The target is a bacterial large polyvalent protein associated domain-containing protein.

Target sequence: MTVERLKLLITVKTYPIPSAKYDELVCTAGVTEEGSFIRLYPIRFRDLPFSQQYAKYQWIEVDAEKHAGRDSRKESYRPREDTLKIVGEKIGTQNNWAERARYALRKRAPSMEALWEQQKQDRTSLGIIRPREIFDLEIAADSANWNPRFLDAMKQQRLWDDRSATHEPPRKVPWKFHYHFRCDDERCKGNHRMMIEDWEAGALYWRCVDEGATPDKAAQKVRQKFFDQMCAPKIDTHFFVGTVLEHGTWVIIGVFWPEKETLGPLFDGNP

Starting minibinder sequence: MLTPWEKQAKRIALNFDDPRLDEIFRRLKGHPAARDRLSRVLARLVERGIISRAQQRRVLRRVGLI

Here is the predicted structure of the unmutated complex.
């Protein structure tokens, strides 16, 4: 496999999960300067030196090779973590997220239905969409514990890999969150229900719990942020989406939420 | 301090490559009065040094005035 030097603007990080194969699975995704999507995994983010711990909307460079074997998805690369370099400051939200939008929205897909068709043609597995209408962020109960077999497999992998795994397994959020929405596509039945696996949602949950919230209250705080705020009527909400390798399900991996563009005063219809 | 028209024109000129402006550009092509207002405001912004002539020209070209 050929090693390539990739440059990408980080747009998403998924919440870490235990993995027998990769110890701790964090998927990072971003876009090139041309707007093409890249998925990087595995990354042991919590074990990276501070100088390599990138934030969303920082450019990074990294040597990587296309995944082979079981992952035939178009955008999937295995990074060489020791080559990872942060190559600039975090891009801010000035001018209604304009600089972020310049890259993140460049290859925006028209709908989930369009992404499904693209996937059939070329194994596309990442994208960004602008839903027509977002109805809800559903809170569903989930197990408070990771599958014990995954935890046991992770512990065995750490022993064999001599990894100074100084971190406890990631804390499991005992909820799943699903956006309900429709796309602006004649093929859309108006019933998209997609789980969000954004690192920020898990982090918000646990921050609320650490500050004293009950699990129910913490879940409501996640909904307040990810639905009441991020999907408010004045917000031009977009979803970063991608597939889960194990079963190919599309999930939401991040939210891009600038304010809606208006036609503005140049269009005020008085003469 | 910039008027609302000047703020919008400046945003358009400085953020020309933002795909969210595509609908605004499309609507401007079909809206002669708004295009005329945009042209006049861009000229004032160039005169005041707030945007460059290059930034002005690419907007004017995009909306079909040149």

All structures and all shifts in binding described here come from computation, not from measurement.

## Step 1: position 20

The first change to the binder, R to N at position 20, scores far below the starting design, which serves as the reference. From helix 2, R20 hydrogen-bonds to the backbone of target N96, lies against L105 and P258, and forms a salt bridge with E261. With asparagine, the binder cannot be placed reliably on the target. A short, neutral side chain probably lacks both the reach and the charge for this site, and R20 stays.

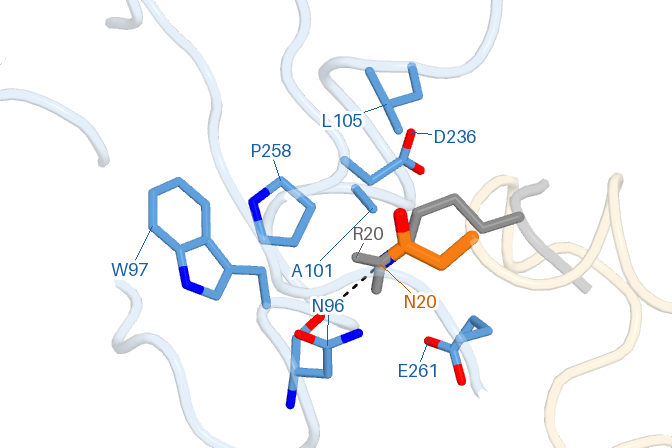
R to N at position 20, with the old side chain in gray, the new one in orange and target residues, including N96, L105, P258 and E261, in blue. Here and below, any dashes link polar atoms that lie close in one sampled model; the text follows the consensus of the predictions, so the two can differ.

## Step 2: position 37

R to G at position 37 comes out behind in the prediction and is dropped. Binder R37, in helix 3, hydrogen-bonds to the target backbone at L266 and D268 and rests against L266. The variant has no dependable pose. Glycine cannot supply those side-chain contacts, and its flexibility may also loosen the helix.

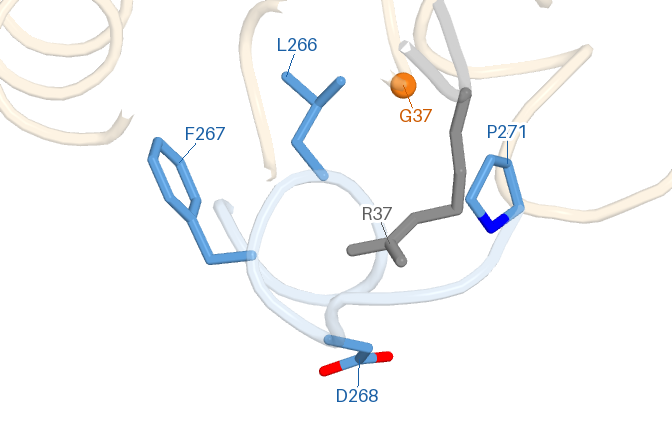
R to G at position 37, with target L266, F267, D268 and P271.

## Step 3: position 4

P to Y at position 4 is predicted to be deleterious. In helix 1 of the binder, P4 sits against target P265, whereas the placement of the tyrosine variant is uncertain. The compact proline ring may suit this spot better than a large aromatic group. The reference is unchanged.

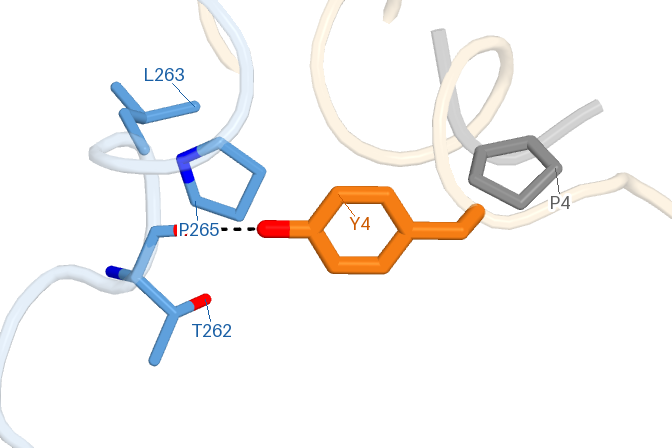
P to Y at position 4, with target T262, L263 and P265.

## Step 4: position 17

D to E at position 17 scores above the reference. D17, in a binder loop, has no steady contact with the target, while E17 forms a salt bridge with target R102. The extra methylene plausibly brings the same negative charge within reach, though the loop may also benefit simply from losing aspartate. The E17 design becomes the reference.

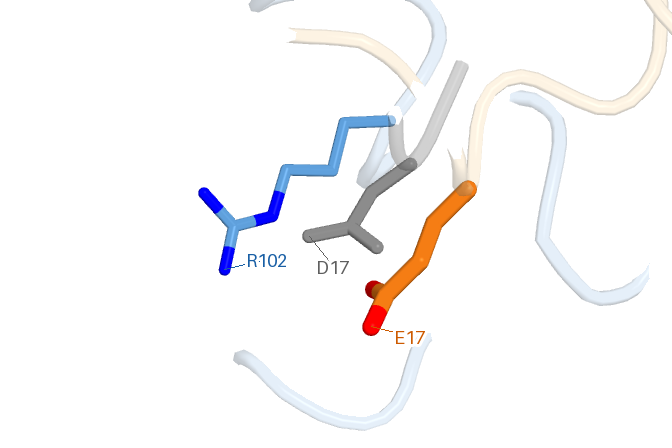
D to E at position 17, with target R102.

## Step 5: position 20

R to K at position 20 comes out far ahead in the prediction. In the current reference, R20 bonds to the backbone of target N96, pairs with E261 and touches L105. Lysine keeps all of this and also fits against target N96, A101, P258 and E261. Nearby, binder D18 and P19 gain contact with target A98 and A101, respectively, while binder P4 and I24 lose contact with target P271 and F267.

Lysine's slimmer tip seems to deliver the positive charge while letting this part of the binder settle closer. K20 joins E17 in the reference.

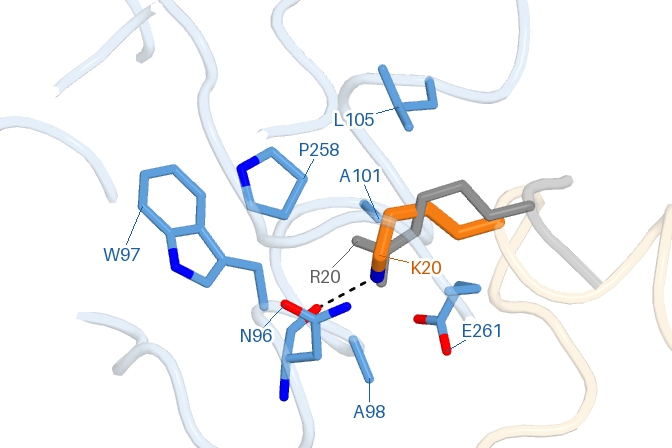
R to K at position 20, with target residues including N96, A101, L105, P258 and E261.

## Step 6: position 17

E to G at position 17 is predicted to be about neutral. Binder E17 lies along target R102 and forms a salt bridge with it, whereas glycine only grazes that residue. The salt bridge therefore looks dispensable, or else a more flexible loop makes up for its loss. With no clear gain, E17 is retained.

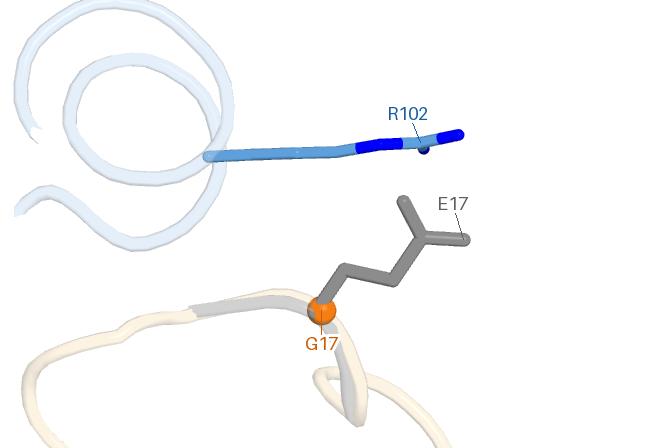
E to G at position 17, with target R102.

## Step 7: position 8

With Q to A at position 8, the design scores far below the reference. Q8, in helix 1, hydrogen-bonds to the backbone of target L263 and L266 and nestles against G264, P265 and L266. Alanine keeps only a nonpolar contact with L266. Binder W5 also loses its hydrogen bond to target P265, and binder R27 and R37 stop packing against target L263 and L266.

New contacts from binder I12 to target L263 and from binder I24 to target F267 do not compensate. The glutamine amide appears to hold this target segment in place for its neighbors, and Q8 stays.

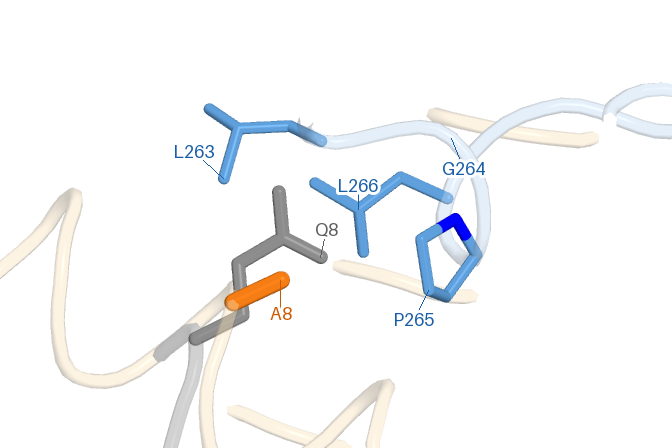
Q to A at position 8, with target L263, G264, P265 and L266.

## Step 8: position 34

A to S at position 34 is predicted to be strongly deleterious and is discarded. The methyl group of binder A34, in helix 3, meets target F267. Serine adds only a hydroxyl, yet no convincing bound arrangement emerges. A likely reason is the cost of burying a polar group beside the phenyl ring, perhaps together with serine's weaker preference for helices.

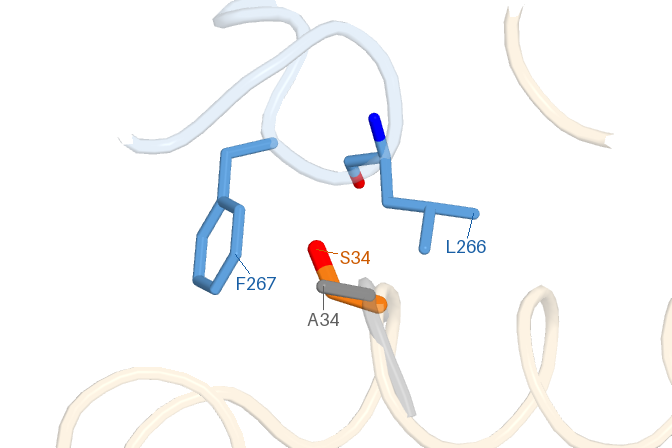
A to S at position 34, overlaid on the reference pose, with target L266 and F267.

## Step 9: position 15

N to E at position 15 falls far behind in the prediction, so N15 remains. This helix 1 residue touches target N95 and A98, and the glutamate variant yields no trustworthy pose. Its added length, its negative charge near binder E17 and D18, or both may be at fault.

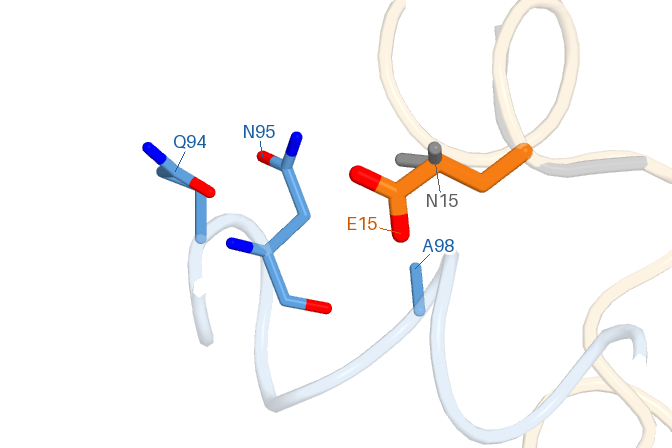
N to E at position 15, overlaid on the reference pose, with target Q94, N95 and A98.

## Step 10: position 17

E to D at position 17, a return to the starting residue, scores far below the reference. Binder E17 contacts and pairs with target R102, while aspartate leaves the docking unresolved even with K20 present. Since glycine is tolerated here, a missing salt bridge is not enough to explain the drop. Aspartate itself may be unfavorable, perhaps because it holds its charge close to the backbone and biases the loop's shape. E17 is kept.

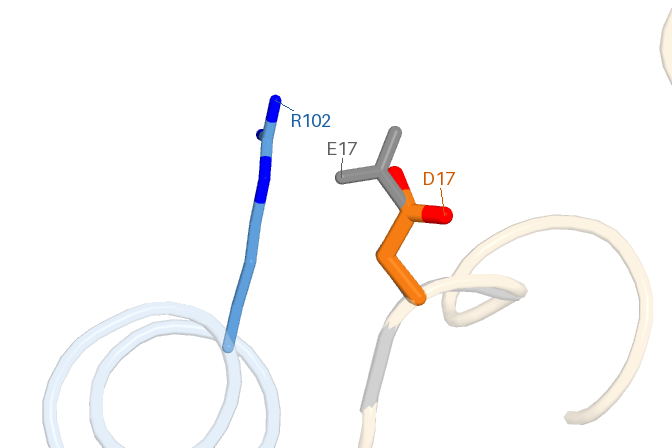
E to D at position 17, overlaid on the reference pose, with target R102.

## Step 11: position 18

For D to Y at position 18, the predicted effect is strongly deleterious. Binder D18 touches target A98 and sits close to the like charge of target E261. Tyrosine would remove that repulsion, but the variant has no well-defined position on the target. The ring may be too bulky, or the loop may depend on D18 for its shape. The change is not carried forward.

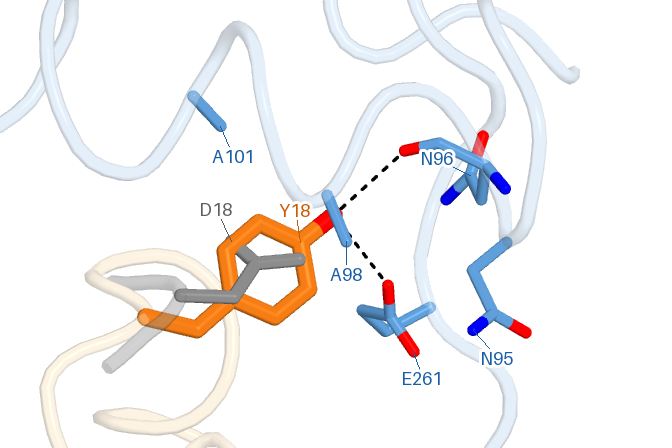
D to Y at position 18, with target N95, N96, A98, A101 and E261.

## Step 12: position 15

N to T at position 15 is predicted to be beneficial. Threonine touches the same target residues as asparagine, N95 and A98, and binder R11, a helical turn away, now also leans on N95. The compact, branched side chain may permit a snugger fit, although the contacts change too little to establish a cause. The reference now carries T15, E17 and K20.

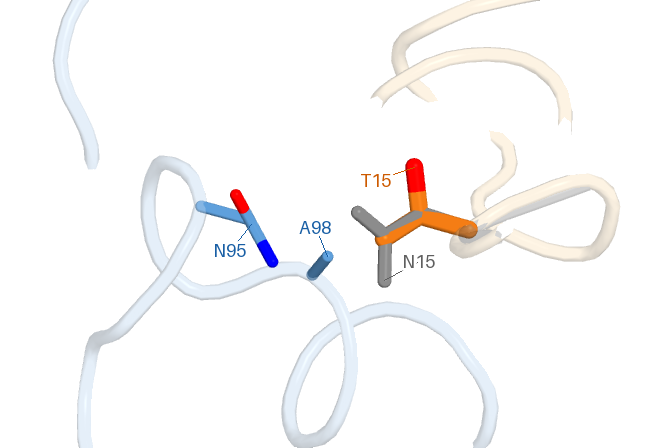
N to T at position 15, with target N95 and A98.

## Step 13: position 8

Q to I at position 8 comes out far behind in the prediction and is set aside. Isoleucine touches only target P265, giving up glutamine's hydrogen bonds to the L263 and L266 backbone. Binder L28 gains contact with target L266, but binder P4, K20 and R37 lose their packing against target P265, A101 and L266, respectively. Together with the alanine result, this suggests that nonpolar surface cannot replace the amide.

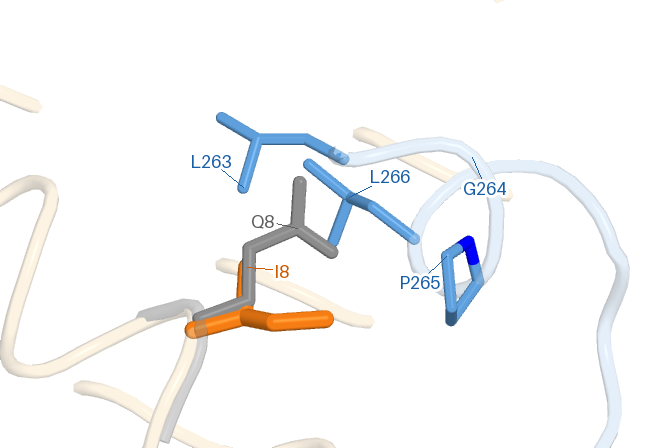
Q to I at position 8, with target L263, G264, P265 and L266.

## Step 14: position 38

L to R at position 38 scores far below the reference. In helix 3, binder L38 makes a hydrophobic contact with target L266. No reliable complex is obtained with arginine, which would presumably put a long, charged side chain into a nonpolar patch. Leucine stays.

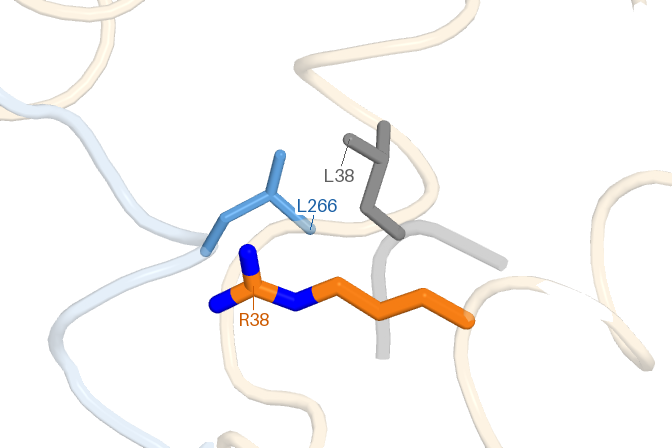
L to R at position 38, overlaid on the reference pose, with target L266.

## Step 15: position 5

W to Q at position 5 scores about level with the reference. Binder W5, in helix 1, hydrogen-bonds to the backbone of target P265 and N270 and spreads over P265, L266, G269, N270 and P271. Glutamine keeps the bond to P265 and the contacts with P265 and L266. The interactions with the very end of the target chain thus seem to add little. W5 remains in the reference.

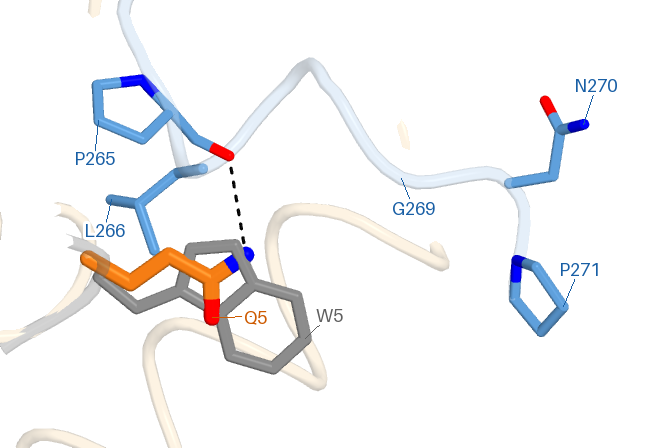
W to Q at position 5, with target P265, L266, G269, N270 and P271.

## Step 16: position 20

K to L at position 20 is predicted to be highly deleterious, and K20 is retained. Lysine combines nonpolar contact with target A101, L105 and P258 with a hydrogen bond to the N96 backbone and a salt bridge to E261. Leucine's side chain can form neither polar link, and its variant finds no clear pose. As with asparagine, the result points to a need for length and positive charge.

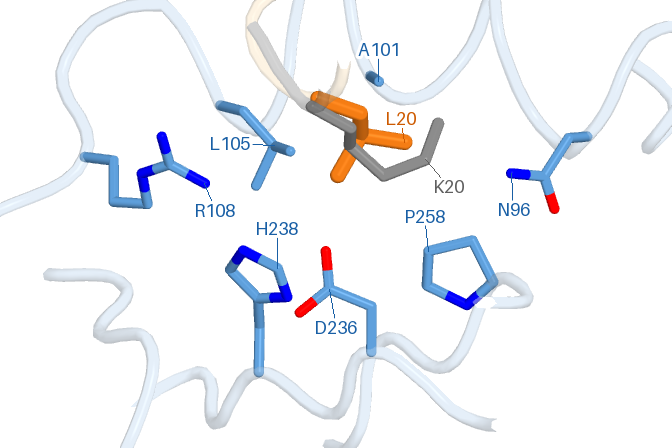
K to L at position 20, with target residues including N96, A101, L105 and P258.

## Step 17: position 24

I to Y at position 24 puts the design far behind in the prediction. Binder I24, in helix 2, touches target L263, and tyrosine reaches both L263 and F267. These contacts do not explain the loss, though the larger ring might be accommodated only with strain. The reference keeps I24.

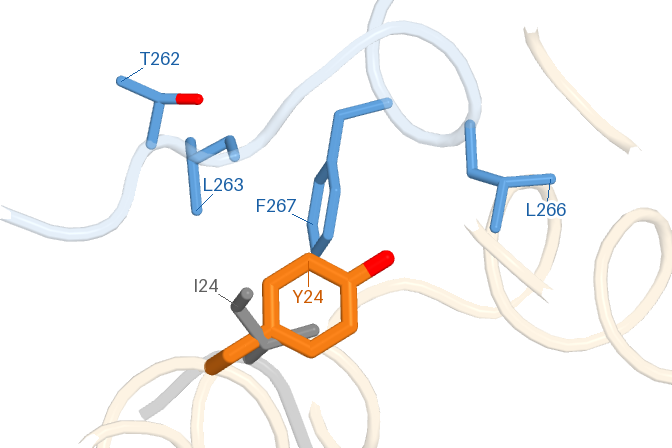
I to Y at position 24, with target T262, L263, L266 and F267.

## Step 18: position 28

L to V at position 28 scores far below the reference and is not kept. Both side chains contact target F267 from helix 2, but with valine, binder I24 no longer meets target L263. The shorter, beta-branched residue may shift how the helix sits, although the visible difference is small for so large a drop.

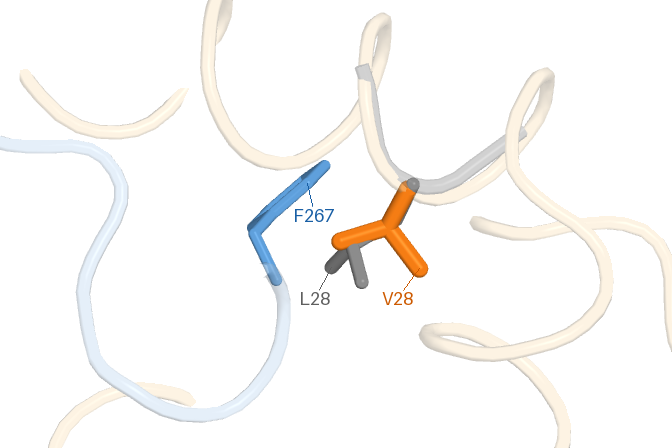
L to V at position 28, with target F267.

## The resulting design

The best design is the one from step 12, which combines N to T at position 15, D to E at position 17 and R to K at position 20. It scores far above the starting design, and its interface is predicted with confidence.

Final sequence: MLTPWEKQAKRIALTFEDPKLDEIFRRLKGHPAARDRLSRVLARLVERGIISRAQQRRVLRRVGLI

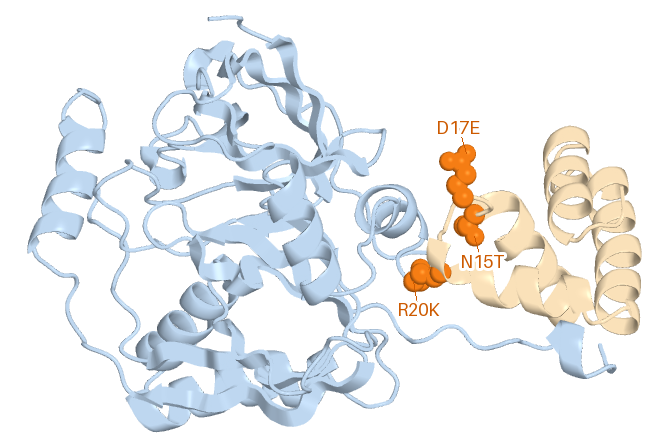
The final complex, with the target in pale blue, the binder in pale orange and the side chains that differ from the start as orange spheres.

## What this target wants from a binder

The predictions favor a binder that engages two areas of the target. The first is the stretch from L263 to F267, which offers both backbone groups and hydrophobic side chains. Glutamine at binder position 8 and arginine at 37 hydrogen-bond to that backbone, while binder I24, L28, A34 and L38 supply closely fitted nonpolar surfaces. Proline is preferred to tyrosine at position 4, and position 5 accepts either tryptophan or glutamine.

The second area spans target N95 to L105, together with P258 and E261. Here the predictions favor a long, positive side chain at binder position 20, with lysine well ahead of arginine, along with a small, neutral threonine at 15. Position 17 does about equally well with glutamate or glycine, and aspartate is preferred to tyrosine at 18.

On the binder, the predictions argue against uncharged replacements at 20, nonpolar ones at 8, glycine at 37, glutamate at 15 and aspartate at 17. They also disfavor disturbing the hydrophobic patch, whether by adding polarity at 34 or 38, enlarging the side chain at 24 or shortening the one at 28.